# Substitutions in a minibinder against bacterial agmatinase

Target, bacterial agmatinase: MISGYLLLVGHYIGIKGPLNSADDLDYAKEQGIELVTYARWKAEGFAPIQAVLDRIGSDGVYLSYDIDCIDPVFAPGTGTPSVGGFTSAEALELLRGLKGINLVGADVVEVMPERDVAGNTALLAAHIVFEIMALDAATL

Starting binder: QASEPVTVSIVPTRNDDDDDDDDDDDDDLWSFSVSGSDPEYAAALRGLVRPQKRRLRRLRRAARR

Co-folded model of the target and the binder:
């Protein structure tokens, strides 16, 4: 099982929950989809992510952040919890590594109110929104 | 009472509207909207996001100095 990943498809960057099948990984390779897994990010740091950003260059991209990628201890309000997923700190750190992309839009998806506990998922989602909005190239 | 996922969408601010009555909004690149069938949760989430937008404005102003 591949825990959490960043993928690039055309002008779309997705931060996603785990892949469960080697078939999914093989399909991605056949379609030319770039994948940076959580394990690779932990082992190699941001270099693989920087390679994705270098390929994008100044092209406009849409970013989708799926809260399912975050461990339910930090983000319980999701329909498909990923035990062993990102910590909240990792979720934000990964976003900061995308600094400099030419963002044309984004969303934070899969927040499930009925499963949220004490508003913890809503609070985390708001901080994810902050980090996404802070990605513009004009800062720093 | 379907438990549909809530989405926060982040979109460009400019839409050629002349009735901008807040100077801080002139510097914002992004606006947001919250969708979903739970209005109290959506309102609470909006209330959590809005201070983060203000925090970002302040950090940008400080960085320009």
């Amino acid at each position: 099982m591949i825990s959490g990943y960043l993928l690039l498809v055309g002008h779309y960057i997705g931060i996603k929950g785990p892949l469960n099948s080697a078939d999914d990984l093989d399909y991605a390779k056949e379609q030319g989809i770039e994948l940076v897994t959580y394990a690779r990010w932990k082992a190699e740091g941001f270099a693989p992510i920087q390679a994705v950003l270098d390929r994008i260059g100044s092209d406009g991209v849409y970013l989708s952040y799926d809260i399912d990628c975050i461990d339910p201890v930090f983000a319980p309000g999701t329909g498909t919890p990923s035990v062993g997923g990102f910590t909240s700190a990792e979720a934000l750190e990964l976003l900061r590594g995308l600094k400099g992309i030419n963002l044309v839009g984004a969303d934070v998806v899969e927040v499930m109110p009925e499963r949220d506990v004490a508003g913890n998922t809503a609070l985390l989602a708001a901080h994810i929104v902050f980090e996404i909005m802070a990605l513009d190239a004009a800062t720093l | 009472q379907a438990s549909e996922p809530v989405t926060v969408s982040i979109v460009p601010t400019r839409n050629d509207d002349d009735d901008d009555d807040d100077d801080d909004d002139d510097d914002d690149l992004w606006s947001f909207s919250v969708s979903g069938s739970d209005p109290e949760y959506a309102a609470a989430l909006r209330g959590l996001v809005r201070p983060q937008k203000r925090r970002l404005r302040r950090l940008r102003r400080a960085a320009r100095r």

All structures and outcomes below are predictions from a model, and none has been measured.

## Trial 1

V11W+L45M+L48E changes strand residue Val11, which has no steady target contact, and helix residues Leu45 and Leu48. Both leucines touch target Ala122, and Leu48 also meets Leu123.

Predicted affinity increases, and this design becomes the reference. Met45 spans target Val111, Ala122 and Ala125, Glu48 keeps only Leu123, and Trp11 finds no lasting partner. The flexible methionine may fill this hydrophobic patch better, though its contribution is not isolated.

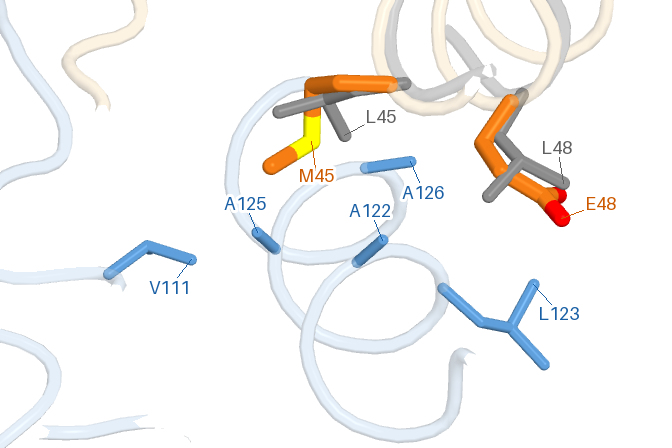
L45M+L48E near target Val111, Ala122, Leu123 and Ala125, with old side chains gray, new ones orange and target residues blue. Here and below, any dashes link polar atoms that lie close in one sampled model; the discussion ignores those that don't recur across predictions.

## Trial 2

In V6F+V8T+R55A, Val6 and Val8 make backbone hydrogen bonds to target Val111 and Val108 and rest against Pro113 and Val129, respectively. Arg55 lies on target Phe130.

The predicted effect is strongly negative, and the model cannot place the binder reliably. A bulky ring and a polar hydroxyl may disturb the backbone pairing.

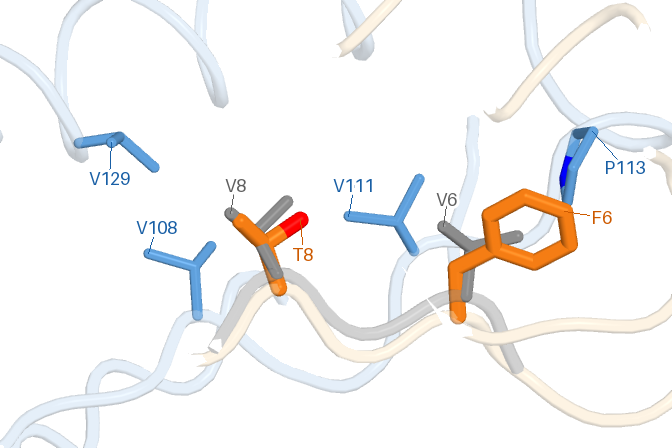
V6F+V8T beside target Val108, Val111, Pro113 and Val129.

## Trial 3

V8A+E48D+L56I alters Val8 on target Val129, Glu48 on target Leu123, and helix residue Leu56 on target Phe130, Met133 and Ala134.

This is a much poorer predicted binder. Ala8 keeps its backbone bond but loses target Val129, Ile56 loses target Ala134, and Asp48 retains its contact. Thinner hydrophobic packing is the likely cost.

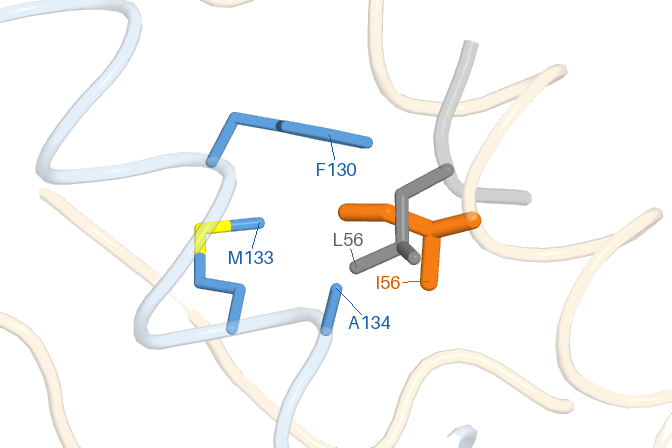
L56I against target Phe130, Met133 and Ala134.

## Trial 4

A2L+A44L enlarges two alanines, one in the N-terminal loop and one in the helix, neither in steady contact with the target.

The calculation favors the pair, and both enter the reference. Leu2 reaches target Met112 and Glu114, while Leu44 covers target Ala122. Either or both probably help by burying more nonpolar surface.

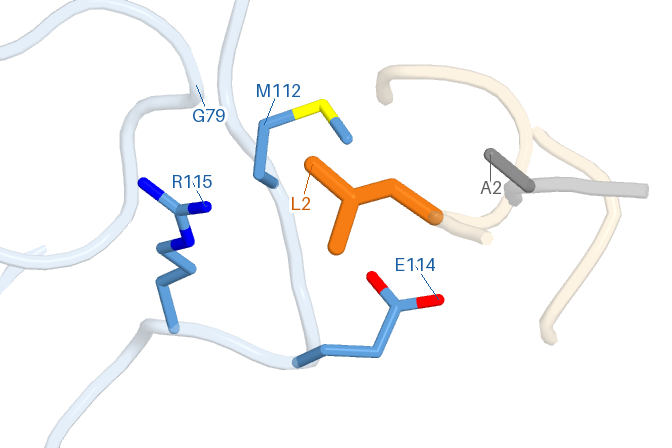
A2L near target Met112 and Glu114.

## Trial 5

E48D+K53I+R60L lies along the helix. Glu48 touches target Ala122 and Leu123, and Lys53 touches target Met133. Arg60 hydrogen-bonds to that methionine's backbone and forms a salt bridge with target Asp136.

Predicted affinity decreases. Asp48 bonds to the backbone of target Leu123 but leaves Ala122, Ile53 keeps its contact, and Leu60 meets only target Ala137. Shortening residue 48 or removing positive charge near target Asp136 may be responsible.

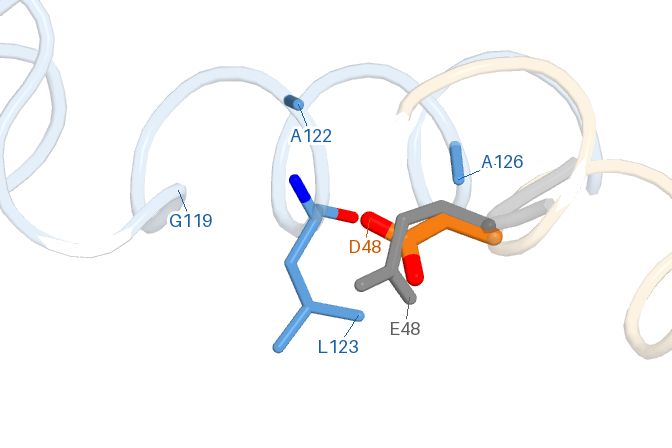
E48D beside target Ala122 and Leu123.

## Trial 6

E4D+V49L replaces loop residue Glu4, which grazes target Pro113, and helix residue Val49, which sits on target Ala126 and Val129.

The pair is predicted to weaken binding. Both new residues keep the same partners, but binder Ile10 and Lys53 lose target Met133. The larger leucine may nudge the binder out of its close fit.

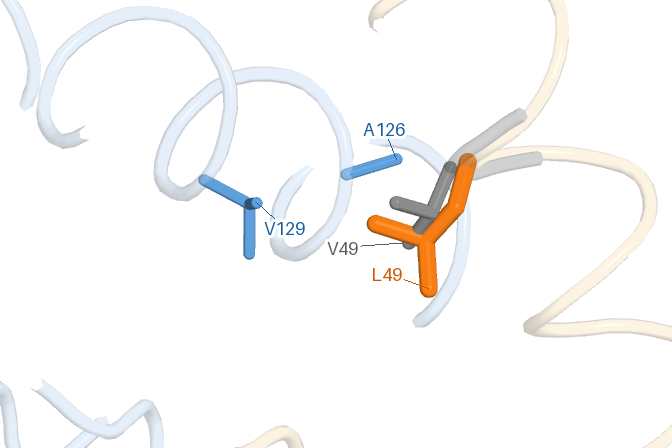
V49L against target Ala126 and Val129.

## Trial 7

S3W+V6R+R60N involves three hydrogen-bonding residues. Ser3 bonds to target Glu114, Val6 pairs with target Val111 beside Pro113, and Arg60 engages target Met133 and Asp136.

The calculation strongly disfavors the set and yields no dependable binding arrangement. One plausible cause is the long, charged Arg6 at a nonpolar site.

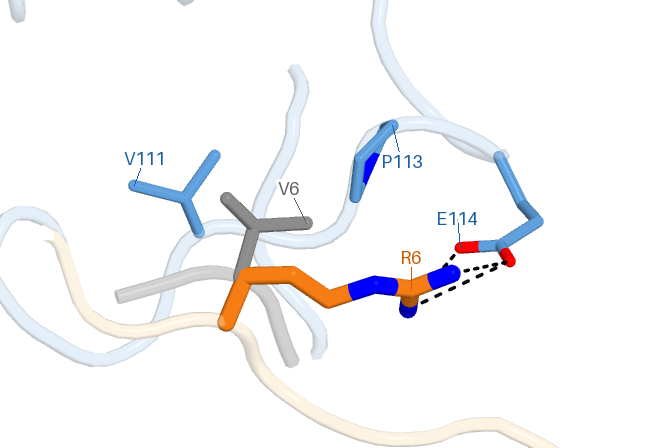
V6R near target Val111, Pro113 and Glu114.

## Trial 8

T7S+L29V+R60K changes Thr7 on target Val109, loop residue Leu29 at the fringe of target Asp136, and Arg60, bonded to target Met133 and Asp136.

Predicted affinity is essentially unchanged, so the reference stays. Ser7 and Val29 preserve their contacts, while Lys60 trades both polar bonds for contact with target Ala137. The salt bridge therefore seems dispensable, at least when the positive charge remains.

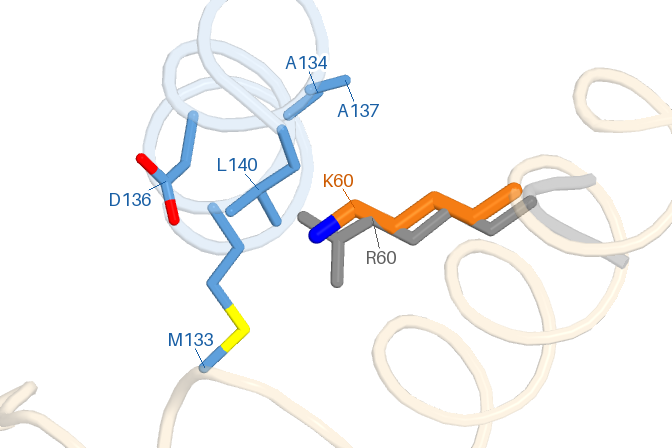
R60K among target Met133, Asp136 and Ala137.

## Trial 9

D19S+D26P+P51A replaces two aspartates in the binder's acidic loop and a proline in its helix, none with a steady target partner.

The result is a better predicted binder and the new reference. The new residues also stay off the target, so contacts do not explain the gain. Ala51 may steady the helix by supplying the backbone NH that proline lacks.

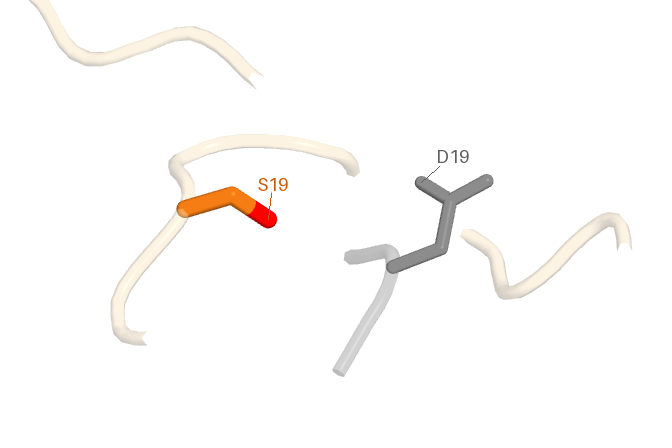
D19S, with the old binder laid onto the new pose and no target residue near enough to draw.

## Trial 10

In P5L+I10M+Y41R+L56F, Pro5 touches target Glu110 and Met112, and strand residue Ile10 sits among target Ala106, Val129, Ile132 and Met133. Helix residue Tyr41 contacts target Val111 and Pro113 and hydrogen-bonds to Asp116 and Ala122. Leu56 covers target Phe130, Met133 and Ala134.

Predicted affinity decreases sharply. Arg41 touches only target Pro113 and Glu114, and Met10 loses target Met133. Leu5 keeps its partners, and Phe56 adds target Leu140. Losing the tyrosine's ring and hydrogen bonds is plausibly part of the cost.

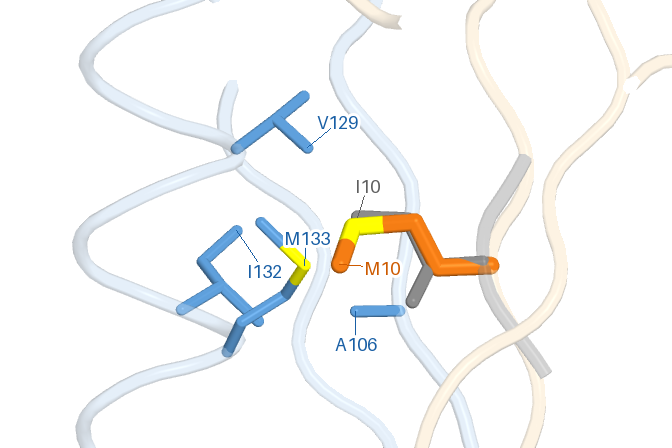
I10M among target Ala106, Val129, Ile132 and Met133.

## Trial 11

W30Y+L44F+Q52D changes Trp30, a second-strand residue that touches target Leu103, Val104 and Met133 and bonds to Asp136. Leu44 rests on target Ala122, and Gln52 on target Ala126, His127 and Phe130.

The set is predicted to weaken binding greatly. Tyr30 loses target Val104 and the hydrogen bond, and Asp52 keeps only target Phe130, although Phe44 adds target Leu123. The smaller side chains at 30 and 52 probably lack reach.

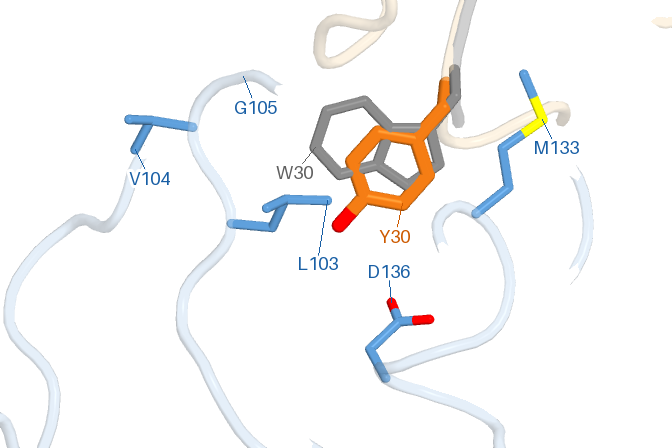
W30Y near target Leu103, Val104, Met133 and Asp136.

## Trial 12

Q52N+L56Q+R60L alters successive helix turns: Gln52 on target Ala126, His127 and Phe130, Leu56 on target Phe130, Met133 and Ala134, and Arg60 on target Met133 and Asp136.

A far poorer predicted binder results. Asn52 holds only target His127, now with a hydrogen bond, Gln56 keeps only target Phe130, and Leu60 moves to target Leu140. Binder Arg55 and Leu59 also leave target Phe130, suggesting that the two helices mesh less closely.

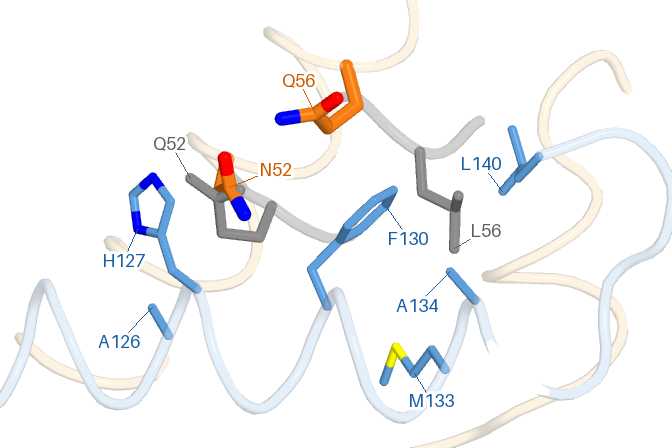
Q52N+L56Q along target Ala126, His127, Phe130, Met133 and Ala134.

## Trial 13

V6I+S9T+E48F changes Val6 on target Val111 and Pro113, Ser9 at the edge of target Ala106 and Asp107, and Glu48 on target Leu123.

The predicted effect is neutral, and nothing is carried forward. Ile6 reproduces valine's contacts, probably because it is also nonpolar and β-branched, and Thr9 stays peripheral. Phe48 gains target Ala122 as binder Leu44 loses it, perhaps an even exchange.

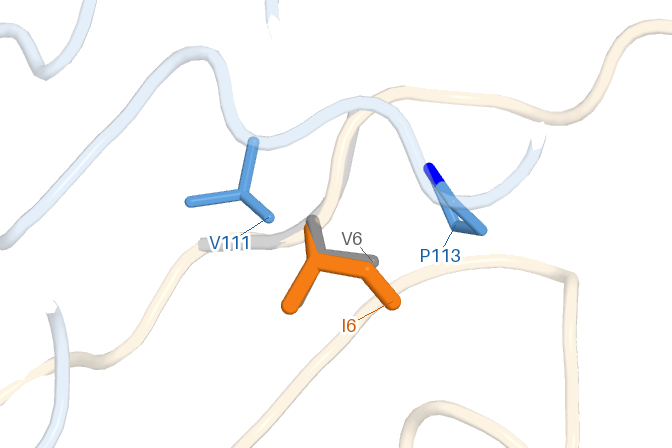
V6I against target Val111 and Pro113.

## Trial 14

In S3L+E4F+I10M+R55M, Ser3 hydrogen-bonds to target Glu114, Glu4 brushes target Pro113, Ile10 sits between target Ala106 and the target helix, and Arg55 lies on target Phe130.

The calculation disfavors this design. Leu3 touches target Glu114 without hydrogen bonds, Met10 adds target Asp107, and Phe4 and Met55 keep their partners. The lost bonds may matter, as may binder Thr7 and Trp30 leaving target Val109 and Val104.

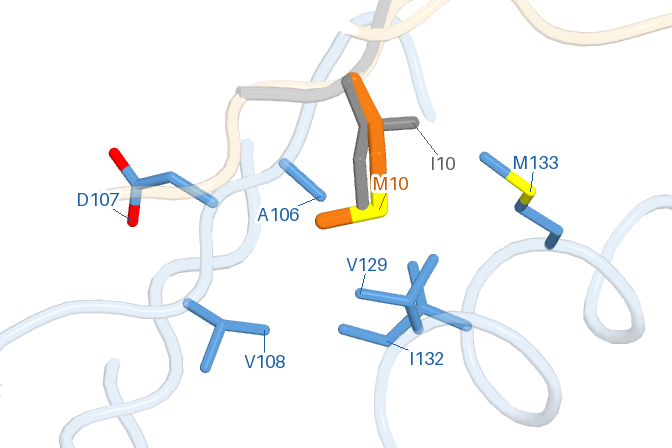
I10M among target Ala106, Asp107, Val129, Ile132 and Met133.

## Trial 15

S33R+S37D+G47A+E48L replaces Ser33, Ser37 and Gly47, which lack steady target contacts, and Glu48, which touches target Leu123.

The predicted effect is positive, and all four join the reference. Leu48 covers target Ala122 as well as Leu123, while the others remain off the interface. Leucine probably suits this nonpolar patch, and alanine in place of glycine may stiffen the helix.

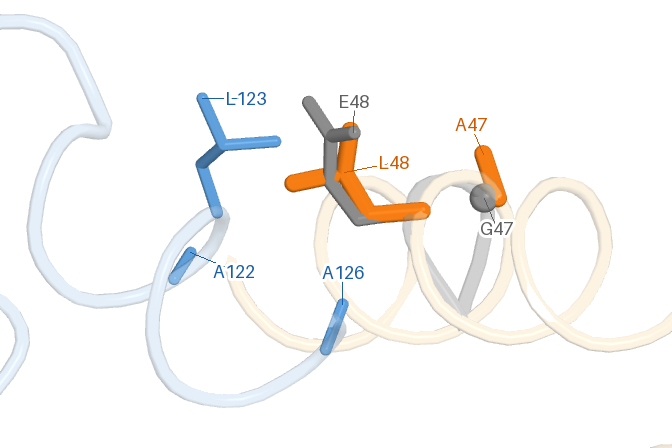
E48L+G47A near target Ala122, Leu123 and Ala126.

## Trial 16

F32L+Y41M+L48F+L59G changes Phe32, which skims target Met133, and Tyr41, bonded to target Asp116 and Ala122. Leu48 covers target Ala122 and Leu123, and Leu59 touches target Phe130.

Predicted affinity decreases steeply. Met41 keeps nonpolar contacts but no hydrogen bonds, Gly59 leaves the target, Phe48 shifts to target Ala126 and His127, and Leu32 settles onto target Met133. The losses at 41 and 59 may outweigh the new packing.

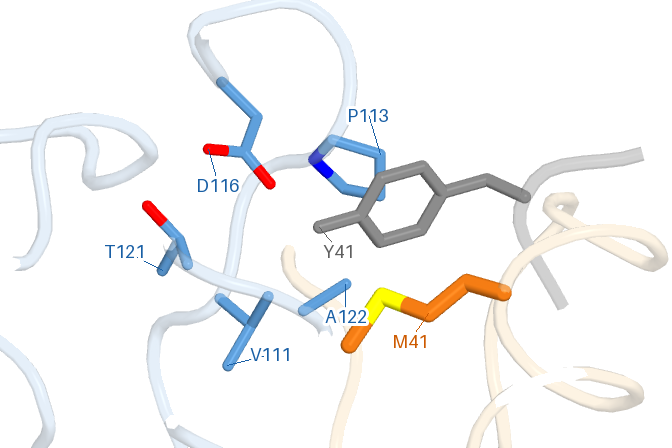
Y41M among target Val111, Pro113, Asp116 and Ala122.

## Final design

The best design comes from trial 15 and is a far better predicted binder than the start. It carries A2L+V11W+D19S+D26P+S33R+S37D+A44L+L45M+G47A+P51A, with position 48 back to leucine.

Final binder: QLSEPVTVSIWPTRNDDDSDDDDDDPDDLWSFRVSGDDPEYAALMRALVRAQKRRLRRLRRAARR

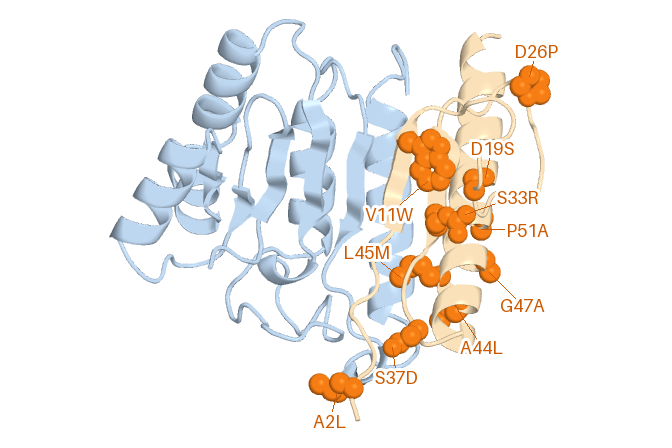
The final complex, with the target pale blue, the binder pale orange and side chains that differ from the start as orange spheres.

## What this target wants

The predictions favor backbone pairing of binder positions 6, 8 and 10 with target Val111, Val108 and Ala106, using β-branched hydrophobic residues: valine or isoleucine at 6, valine at 8 and isoleucine at 10. They also favor binder Trp30 and Tyr41, which combine ring packing with hydrogen bonds to target Asp136 and Asp116, and binder Leu2 and Ser3 beside target Glu114.

On the binder helix, the preferred pattern is nonpolar Leu44, Met45 and Leu48 around target Ala122, a compact Val49, and Gln52, Leu56 and Leu59 along target Phe130. Position 60 accepts arginine or lysine, and alanines at 47 and 51 may support the helix.

Disfavored designs carry aromatic or charged residues at 6, smaller or polar ones at 8, shorter ones at 30 or 52, or replacements for Tyr41 or Leu56. Because substitutions come in groups, each single-position preference remains an inference.